The binder covered a stretch of β-strands on the target, along with an adjoining loop and the tip of the C-terminal tail. The target was a serine/threonine protein kinase from Caballeronia calidae, possibly just one domain of it, and the binder was a 125-residue nanobody that made most of its contacts through CDR3. None of these binders was made or assayed, so every structure and binding effect described here is a computed prediction.

Target sequence: MYSMGIYFLEILLEPIPGDGWTGAARFSRRDDYKRHADVPKAVFPSHIVRPTKGSAEAAIADWARGLVETSADVVEASLRLAGEA

Starting nanobody: QVQLVESGGGSVQAGGSLRLSCAASGQTSSIKALGWFRQAPGKEREGVAALRTSDGKTYYADSVKGRFTVSLDNAKNTVYLQMNSLKPEDTALYYCAATLQELPYYLISVHYAYWGQGTQVTVSA

Predicted structure:
Amino acid sequence: MYSMGIYFLEILLEPIPGDGWTGAARFSRRDDYKRHADVPKAVFPSHIVRPTKGSAEAAIADWARGLVETSADVVEASLRLAGEA
Amino acid sequence: QVQLVESGGGSVQAGGSLRLSCAASGQTSSIKALGWFRQAPGKEREGVAALRTSDGKTYYADSVKGRFTVSLDNAKNTVYLQMNSLKPEDTALYYCAATLQELPYYLISVHYAYWGQGTQVTVSA
Repeated sequence: MYSMGIYFLEILLEPIPGDGWTGAARFSRRDDYKRHADVPKAVFPSHIVRPTKGSAEAAIADWARGLVETSADVVEASLRLAGEA
Repeated sequence: QVQLVESGGGSVQAGGSLRLSCAASGQTSSIKALGWFRQAPGKEREGVAALRTSDGKTYYADSVKGRFTVSLDNAKNTVYLQMNSLKPEDTALYYCAATLQELPYYLISVHYAYWGQGTQVTVSA
């Protein structure tokens, strides 16, 4: 799990049979953990594929940091939707 | 929010057939893909078959091509997995999964947000 300001970031990785590794970024808000409820999480599938688990993690993490830098409102909208009952 | 309930699992002899069903409820009009995944004891969950809802395109793992067919009944919000020519290695807990997002790859489990509780399929030699 990575810490990025007001967010936590998890990189979810999975092998593609015969074709390397891909994954997704899962965001949550740091402050939501103070309430002891189920924390809303938003998952962003990645198009990145790399030959190894480590190289996929590094590339997807860099991509996910870019989402926060350029599209934080999209991340927030997705977290808001994930928190609705 | 989407709820998924699988059914149709059971025990069969090798060479037999089963049909799995997955009933979807909640925000079903927003579903962009439906998939079947399986997990055998001591193994990682793997993609089996999936369907893109926009055009009905289907995707299959190489190990099931020609034997399994995924289909969708939009009127019932139910996806099916027809499993023919079953083998002992098909024994697993089968999960239905859904996503509300467009996907780059359809058989990758970490891309799916909603999951059923699973239905057991057991194939005897």

Residues are numbered sequentially along each chain, without an antibody numbering scheme. Each candidate was built on the running best, initially the starting nanobody, and compared with it. All substitutions were in the binder's CDR3.

The first candidate carried V110->M. The valine had rested against the target's L12 and G23, while its backbone hydrogen-bonded to E14. The variant's predicted grip on the target loosened sharply. No reliable bound arrangement emerged, and the substitution was dropped. A short, branched side chain lying against a target glycine probably has little spare room, and methionine may have been too long.

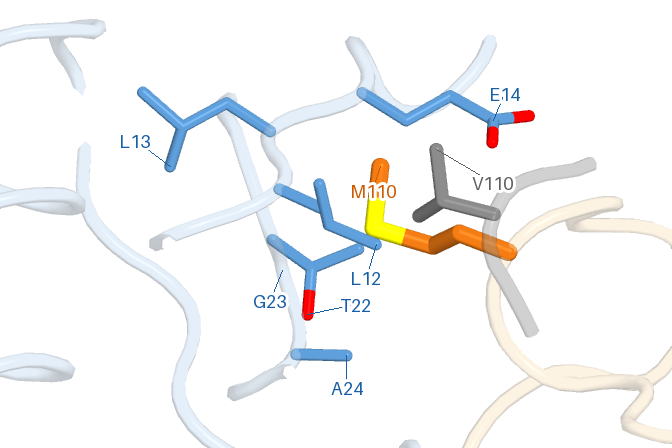
V110->M near the target's L12, E14 and G23, with the old side chain in gray, the new one in orange and target residues in blue. In every panel, a dashed line is a polar contact in that particular model; the discussion ignores those that don't recur across predictions.

L107->D placed a negative charge where the leucine had only grazed the target's E14. Its computed effect on binding was strongly unfavorable. The variant could not be placed on the target with confidence. So faint a contact hardly explains the loss, although aspartate might have been repelled by E14, or leucine might have supported the shape of CDR3.

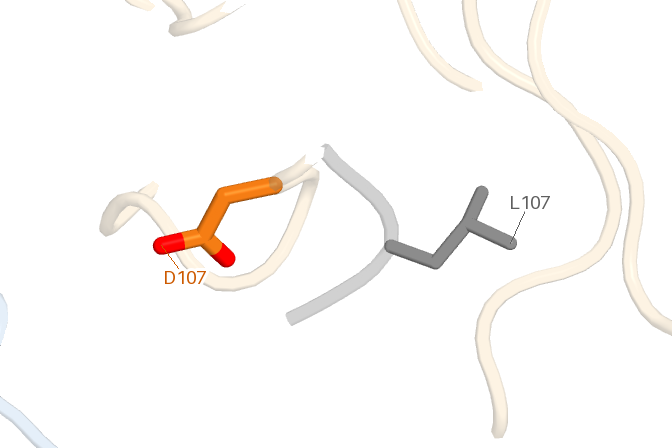
L107->D laid onto the earlier design's pose, with no target residue close enough to be drawn.

Next came I108->N, at an isoleucine that lay across the target's E14 and T22. The result was predicted to be a much looser binder than the running best, and its position on the target was uncertain. Glutamate and threonine both offer nonpolar carbon atoms alongside their polar groups, and asparagine probably covered these poorly.

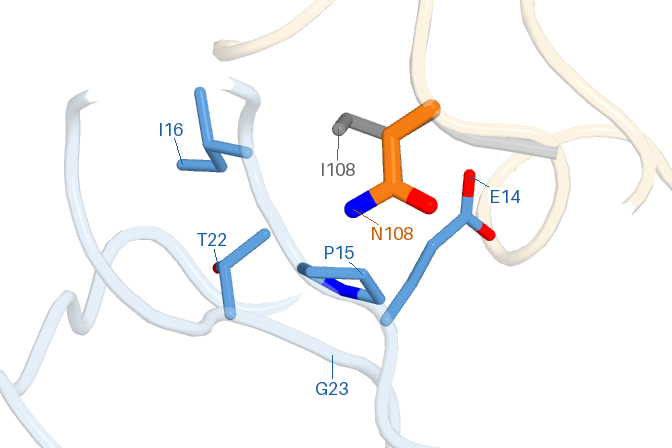
I108->N laid onto the earlier design's pose, beside the target's E14, I16 and T22.

I108->L exchanged the same isoleucine, with its contacts to the target's E14 and T22, for an isomer. Predicted binding worsened, though less severely than with asparagine. Again the model offered no dependable pose. Leucine is similarly hydrophobic but branches farther from the backbone, which suggested that shape mattered here as well as nonpolar character.

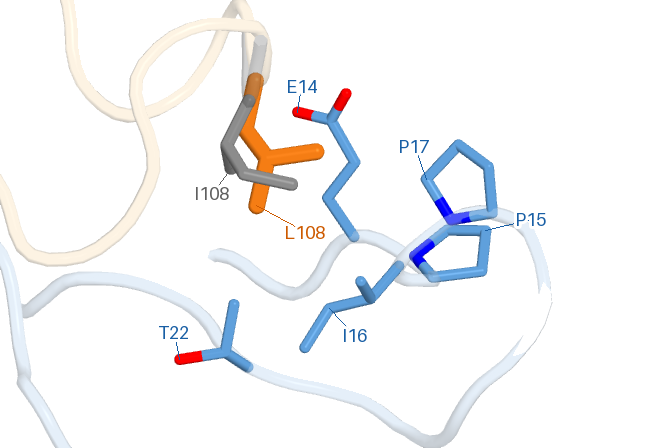
I108->L beside the target's E14, I16 and T22.

S109->A removed the hydroxyl from a serine that hydrogen-bonded to the target's E14 through both its side chain and its backbone. Against the running best, modelled binding was roughly a tie. Alanine kept the backbone bond and lost the other, and the binder's Y105 lost touch with the target's H47. The hydroxyl appeared dispensable, perhaps because water can serve an exposed glutamate about as well. With no clear gain, serine stayed.

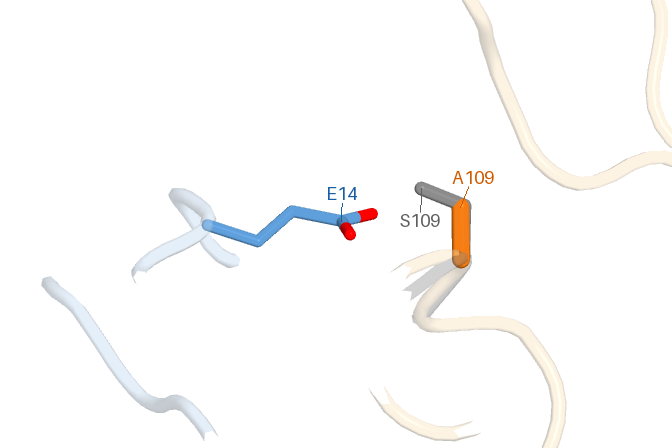
S109->A next to the target's E14.

I108->S put a small polar residue in place of the isoleucine covering the target's E14 and T22. For this candidate, expected binding was much lower, and no trustworthy complex was obtained. Serine presumably left most of that patch uncovered, in keeping with a need for a well-fitted hydrocarbon side chain.

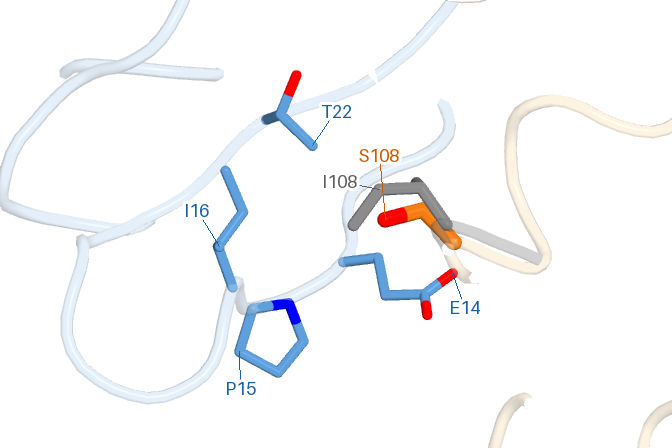
I108->S near the target's E14, I16 and T22.

Y105->R replaced a tyrosine that leaned on H47 and V49 in the target's loop. The variant's modelled grip tightened. Arginine made different contacts, lying along the target's I16 and forming a salt bridge with D19. Its long aliphatic stem and charged tip seemed well matched to a hydrophobic residue with an acid nearby, enough to outweigh the lost loop contacts. This candidate became the running best.

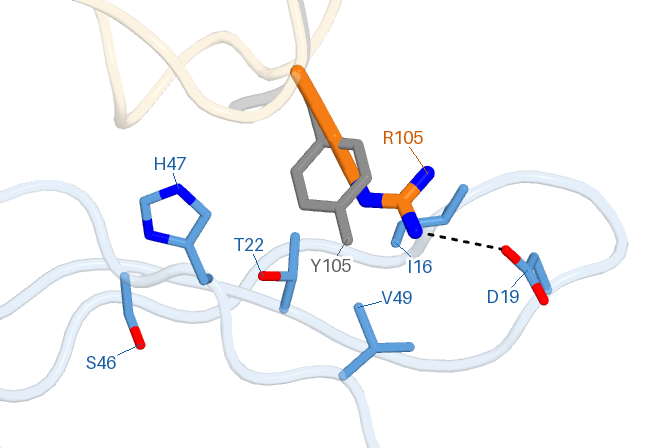
Y105->R among the target's I16, D19, H47 and V49.

With R105 in place, I108->K introduced a positive charge at the isoleucine that sat on the target's E14 and T22. The predicted effect was strongly unfavorable, with no well-defined binding mode. Although lysine could in principle pair with E14, its slender, flexible chain probably could not reproduce the compact fit of isoleucine.

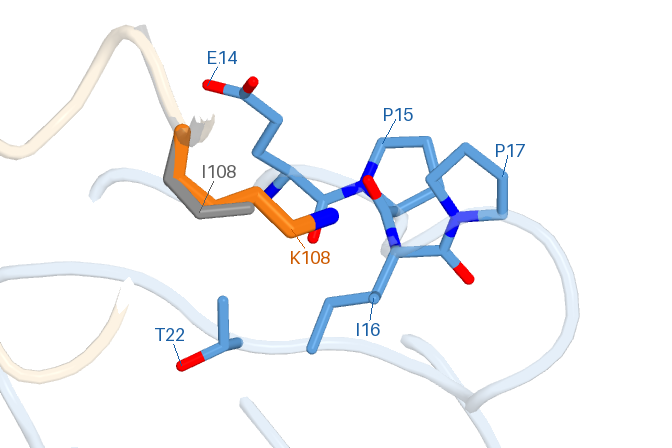
I108->K laid onto the earlier design's pose, near the target's E14, I16 and T22.

H111->E changed a histidine that hydrogen-bonded to the backbone of the target's G23 and rested against P45. This candidate was computed to bind far more loosely than the running best, and its placement was unreliable. Histidine can donate a hydrogen bond to a backbone carbonyl while setting its ring against a proline. Charged glutamate can do neither, which may account for the loss.

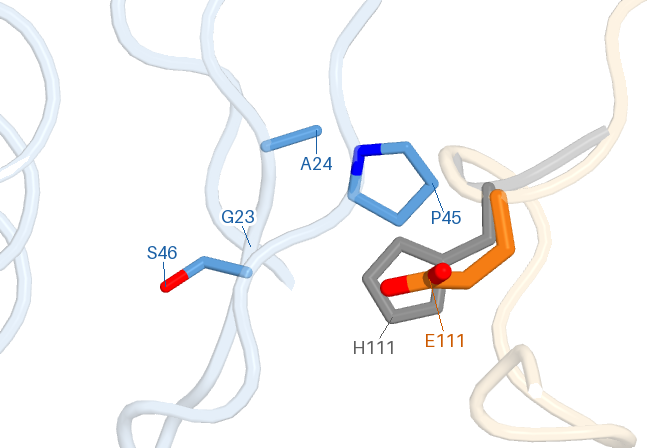
H111->E laid onto the earlier design's pose, beside the target's G23, P45 and S46.

One candidate combined Q101->V and R105->G. The glutamine had hydrogen-bonded to the backbone of the target's V43 and touched P45, while the arginine had engaged I16 and D19. The predicted verdict was greatly worsened binding, without a credible docked structure. Valine lacks a polar group, and glycine gives up the side chain altogether while making the loop more flexible. Either or both could have been responsible.

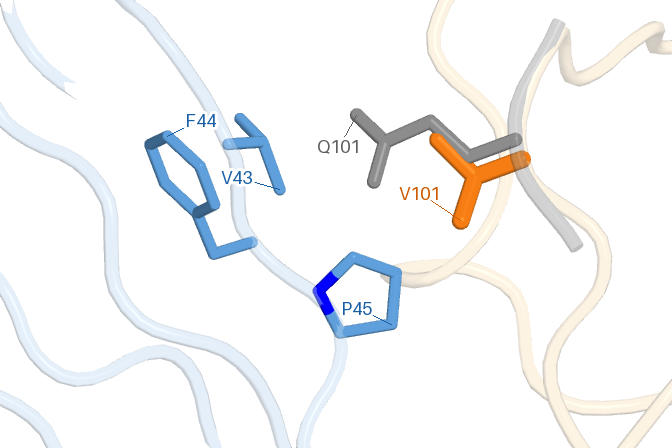
Q101->V laid onto the earlier design's pose, near the target's V43, F44 and P45.

Q101->R was paired with H111->S. The original residues both touched the target's P45, and they hydrogen-bonded to the backbone at V43 and G23, respectively. In the computed comparison, the advantage went to the running best by a wide margin. The variant had no settled position on the target. Arginine may have been too long and serine too short to preserve the contacts around P45, but their effects could not be separated.

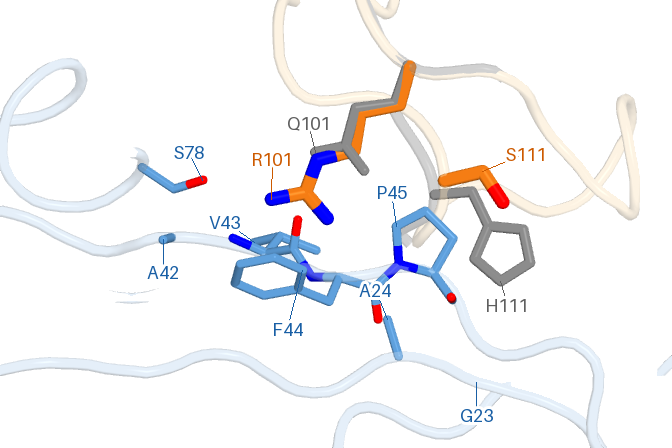
Q101->R and H111->S laid onto the earlier design's pose, around the target's G23, V43 and P45.

L107->M and V110->F were introduced together. The leucine had just brushed the target's E14, whereas the valine sat against L12 and G23 with a backbone bond to E14. For this pair, predicted binding was far lower, and the model could not settle on a complex. Crowding by phenylalanine would fit the earlier result with methionine at 110, though a contribution from position 107 could not be excluded.

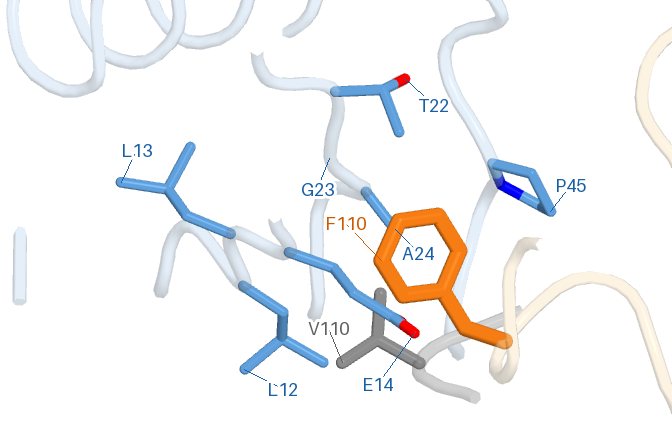
V110->F near the target's L12, E14, G23 and P45.

P104->K replaced a proline that lay against the target's H47. The variant's grip was predicted to tighten. Lysine kept the H47 contact, and other changes appeared farther away. The binder's Q1 gained a backbone-to-backbone hydrogen bond with the target's L81 and rested on E84, and Q27 in CDR1 hydrogen-bonded to E84. Meanwhile, the binder's Q101 lost its bond to the target's V43. The local contact did not explain the gain, but removing proline's constraint may have let the nanobody settle differently. K104 joined R105 in the running best.

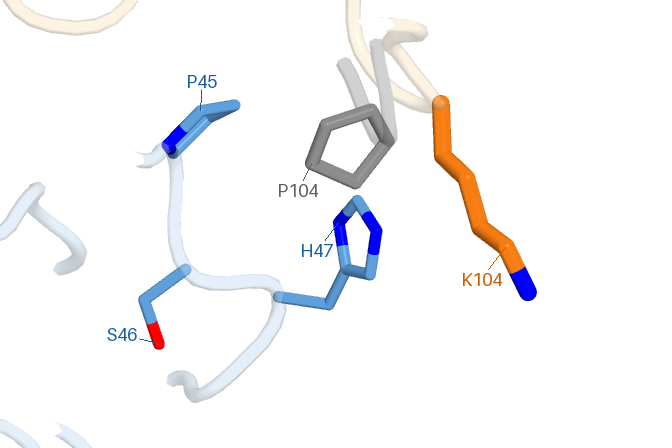
P104->K beside the target's P45, S46 and H47.

R105->V shortened the arginine, whose steady contact in this version of the complex was with the target's I16. The modelled effect was strongly unfavorable for binding, and no convincing pose remained. Tyrosine had reached the target's H47 and V49, and arginine could reach I16 and D19, so valine was probably too short to make good use of either patch.

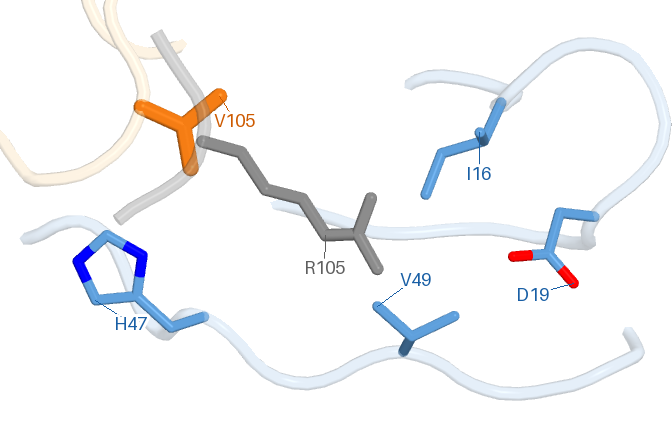
R105->V with the target's I16, D19, H47 and V49.

V110->R altered the valine that now nestled against the target's L12, E14 and G23, still with its backbone bond to E14. The resulting nanobody was expected to be a much looser binder than the running best. Its bound geometry was uncertain. Any attraction to E14 was apparently outweighed by the difficulty of fitting a long, charged side chain into a snug, partly nonpolar site.

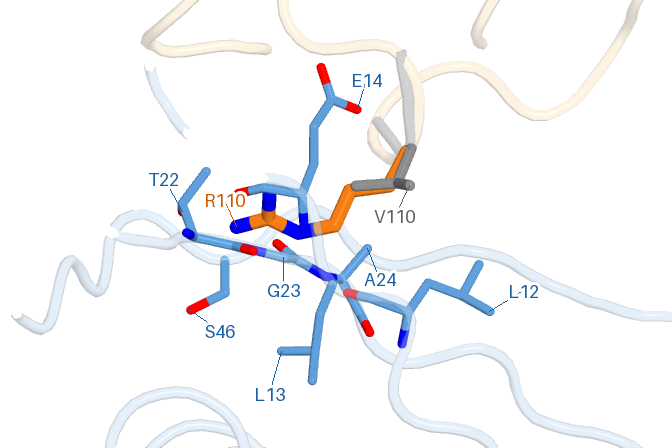
V110->R laid onto the earlier design's pose, near the target's L12, E14 and G23.

Another candidate combined L100->F and L103->V. L100 had made no persistent contact with the target, and L103 had rested on the target's P45. The computed verdict was improved binding. Phenylalanine reached L81 on the target's helix, while valine maintained the contact with P45. The added hydrophobic contact was a plausible source of the gain, but neither substitution was tried alone. Both were carried into the running best.

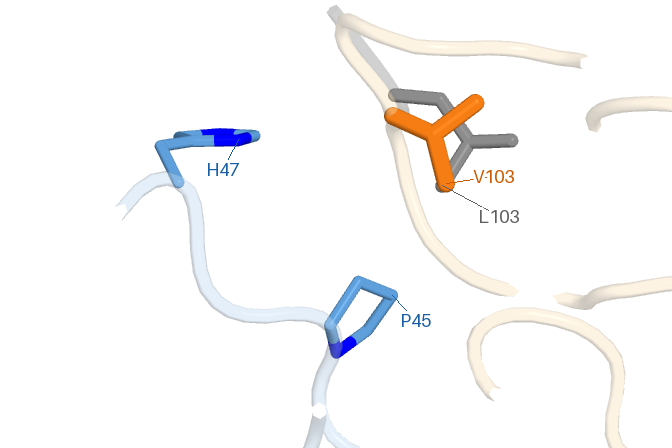
L103->V beside the target's P45 and H47.

V110->K and H111->S changed adjacent residues. The valine had contacted the target's L12, E14 and G23, and the histidine, resting on P45, now hydrogen-bonded to the backbone of both G23 and S46. The predicted advantage lay heavily with the running best, and the variant could not be docked reliably. Lysine probably crowded the valine's site, and serine was probably too short to stand in for histidine, though the share of each was unknown.

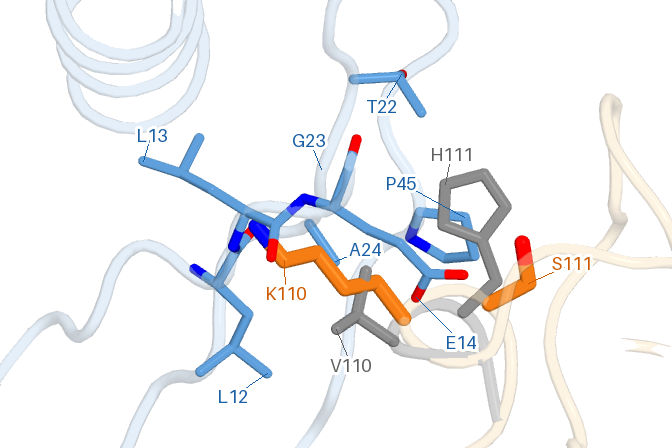
V110->K and H111->S laid onto the earlier design's pose, near the target's L12, E14, G23 and P45.

H111->L put a purely nonpolar side chain in place of the histidine that touched the target's P45 and bonded to the backbone at G23 and S46. For this substitution, modelled binding was much lower. A bound pose was still obtained, with leucine against the target's G23, A24 and P45 but without the hydrogen bonds. The neighboring binder residue V110 gained contact with the target's L13 and lost G23. Filling the space was apparently insufficient, probably because it left backbone polar groups covered but without a partner.

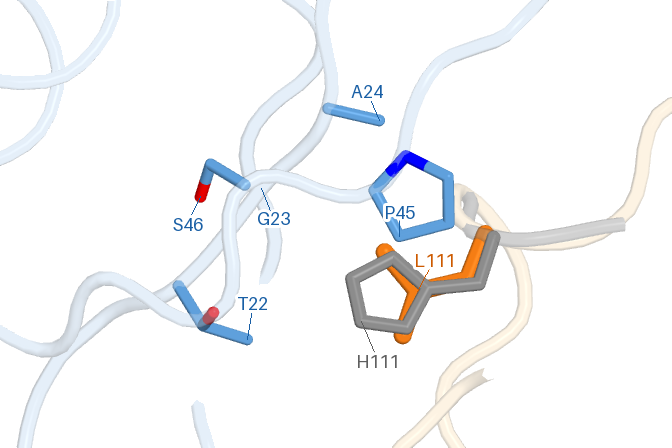
H111->L among the target's G23, A24, P45 and S46.

Q101->F replaced a glutamine that by now lay against the target's F44 and P45 and hydrogen-bonded to S78. The variant's predicted grip loosened greatly, and no dependable complex was found. An aromatic ring might suit F44 and P45 chemically, but it cannot replace the amide's hydrogen bond and may have been too bulky. The running best kept its glutamine.

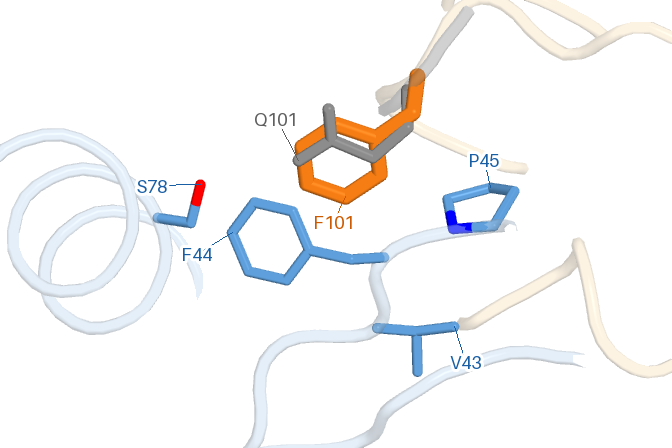
Q101->F laid onto the earlier design's pose, near the target's F44, P45 and S78.

The best design overall carried L100->F, L103->V, P104->K and Y105->R. It was predicted to bind far better than the starting nanobody, and its interface was modelled with confidence.

Final nanobody: QVQLVESGGGSVQAGGSLRLSCAASGQTSSIKALGWFRQAPGKEREGVAALRTSDGKTYYADSVKGRFTVSLDNAKNTVYLQMNSLKPEDTALYYCAATFQEVKRYLISVHYAYWGQGTQVTVSA

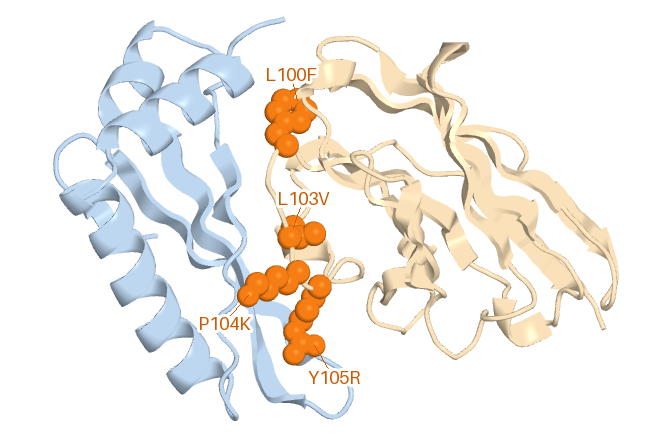
The whole final complex, with the target in pale blue, the binder in pale orange and the side chains that differ from the start as orange spheres.

On the target's strands, the predictions favored leaving the core of CDR3 intact. Binder position 108 suited isoleucine over the target's E14 and T22, where even leucine fell short. Position 110 suited a compact valine against L12, E14 and G23. Position 111 suited histidine, which combined contact with P45 and hydrogen bonds to the backbone of G23 and S46. The binder's backbone at 109 and 110 bonded to E14, while the hydroxyl at 109 appeared optional.

Around that core, the predictions favored a long, basic side chain at binder position 105, directed toward the target's I16 and D19, and lysine over proline at 104, beside H47. They also favored glutamine at 101, next to F44, P45 and S78, and the combination of phenylalanine at 100 against L81 with valine at 103 against P45. The binder's Q1 and Q27 met the target's L81 and E84, and its A113 touched V43, but these positions were never varied.

The changes that the predictions argued against were polar or charged residues at 108, larger side chains at 110, a short one at 105, an acid at 107, and the loss of hydrogen-bond donors at 101 or 111. In particular, they gave no support to placing a positive charge at 108 or 110 simply because the target's E14 was close.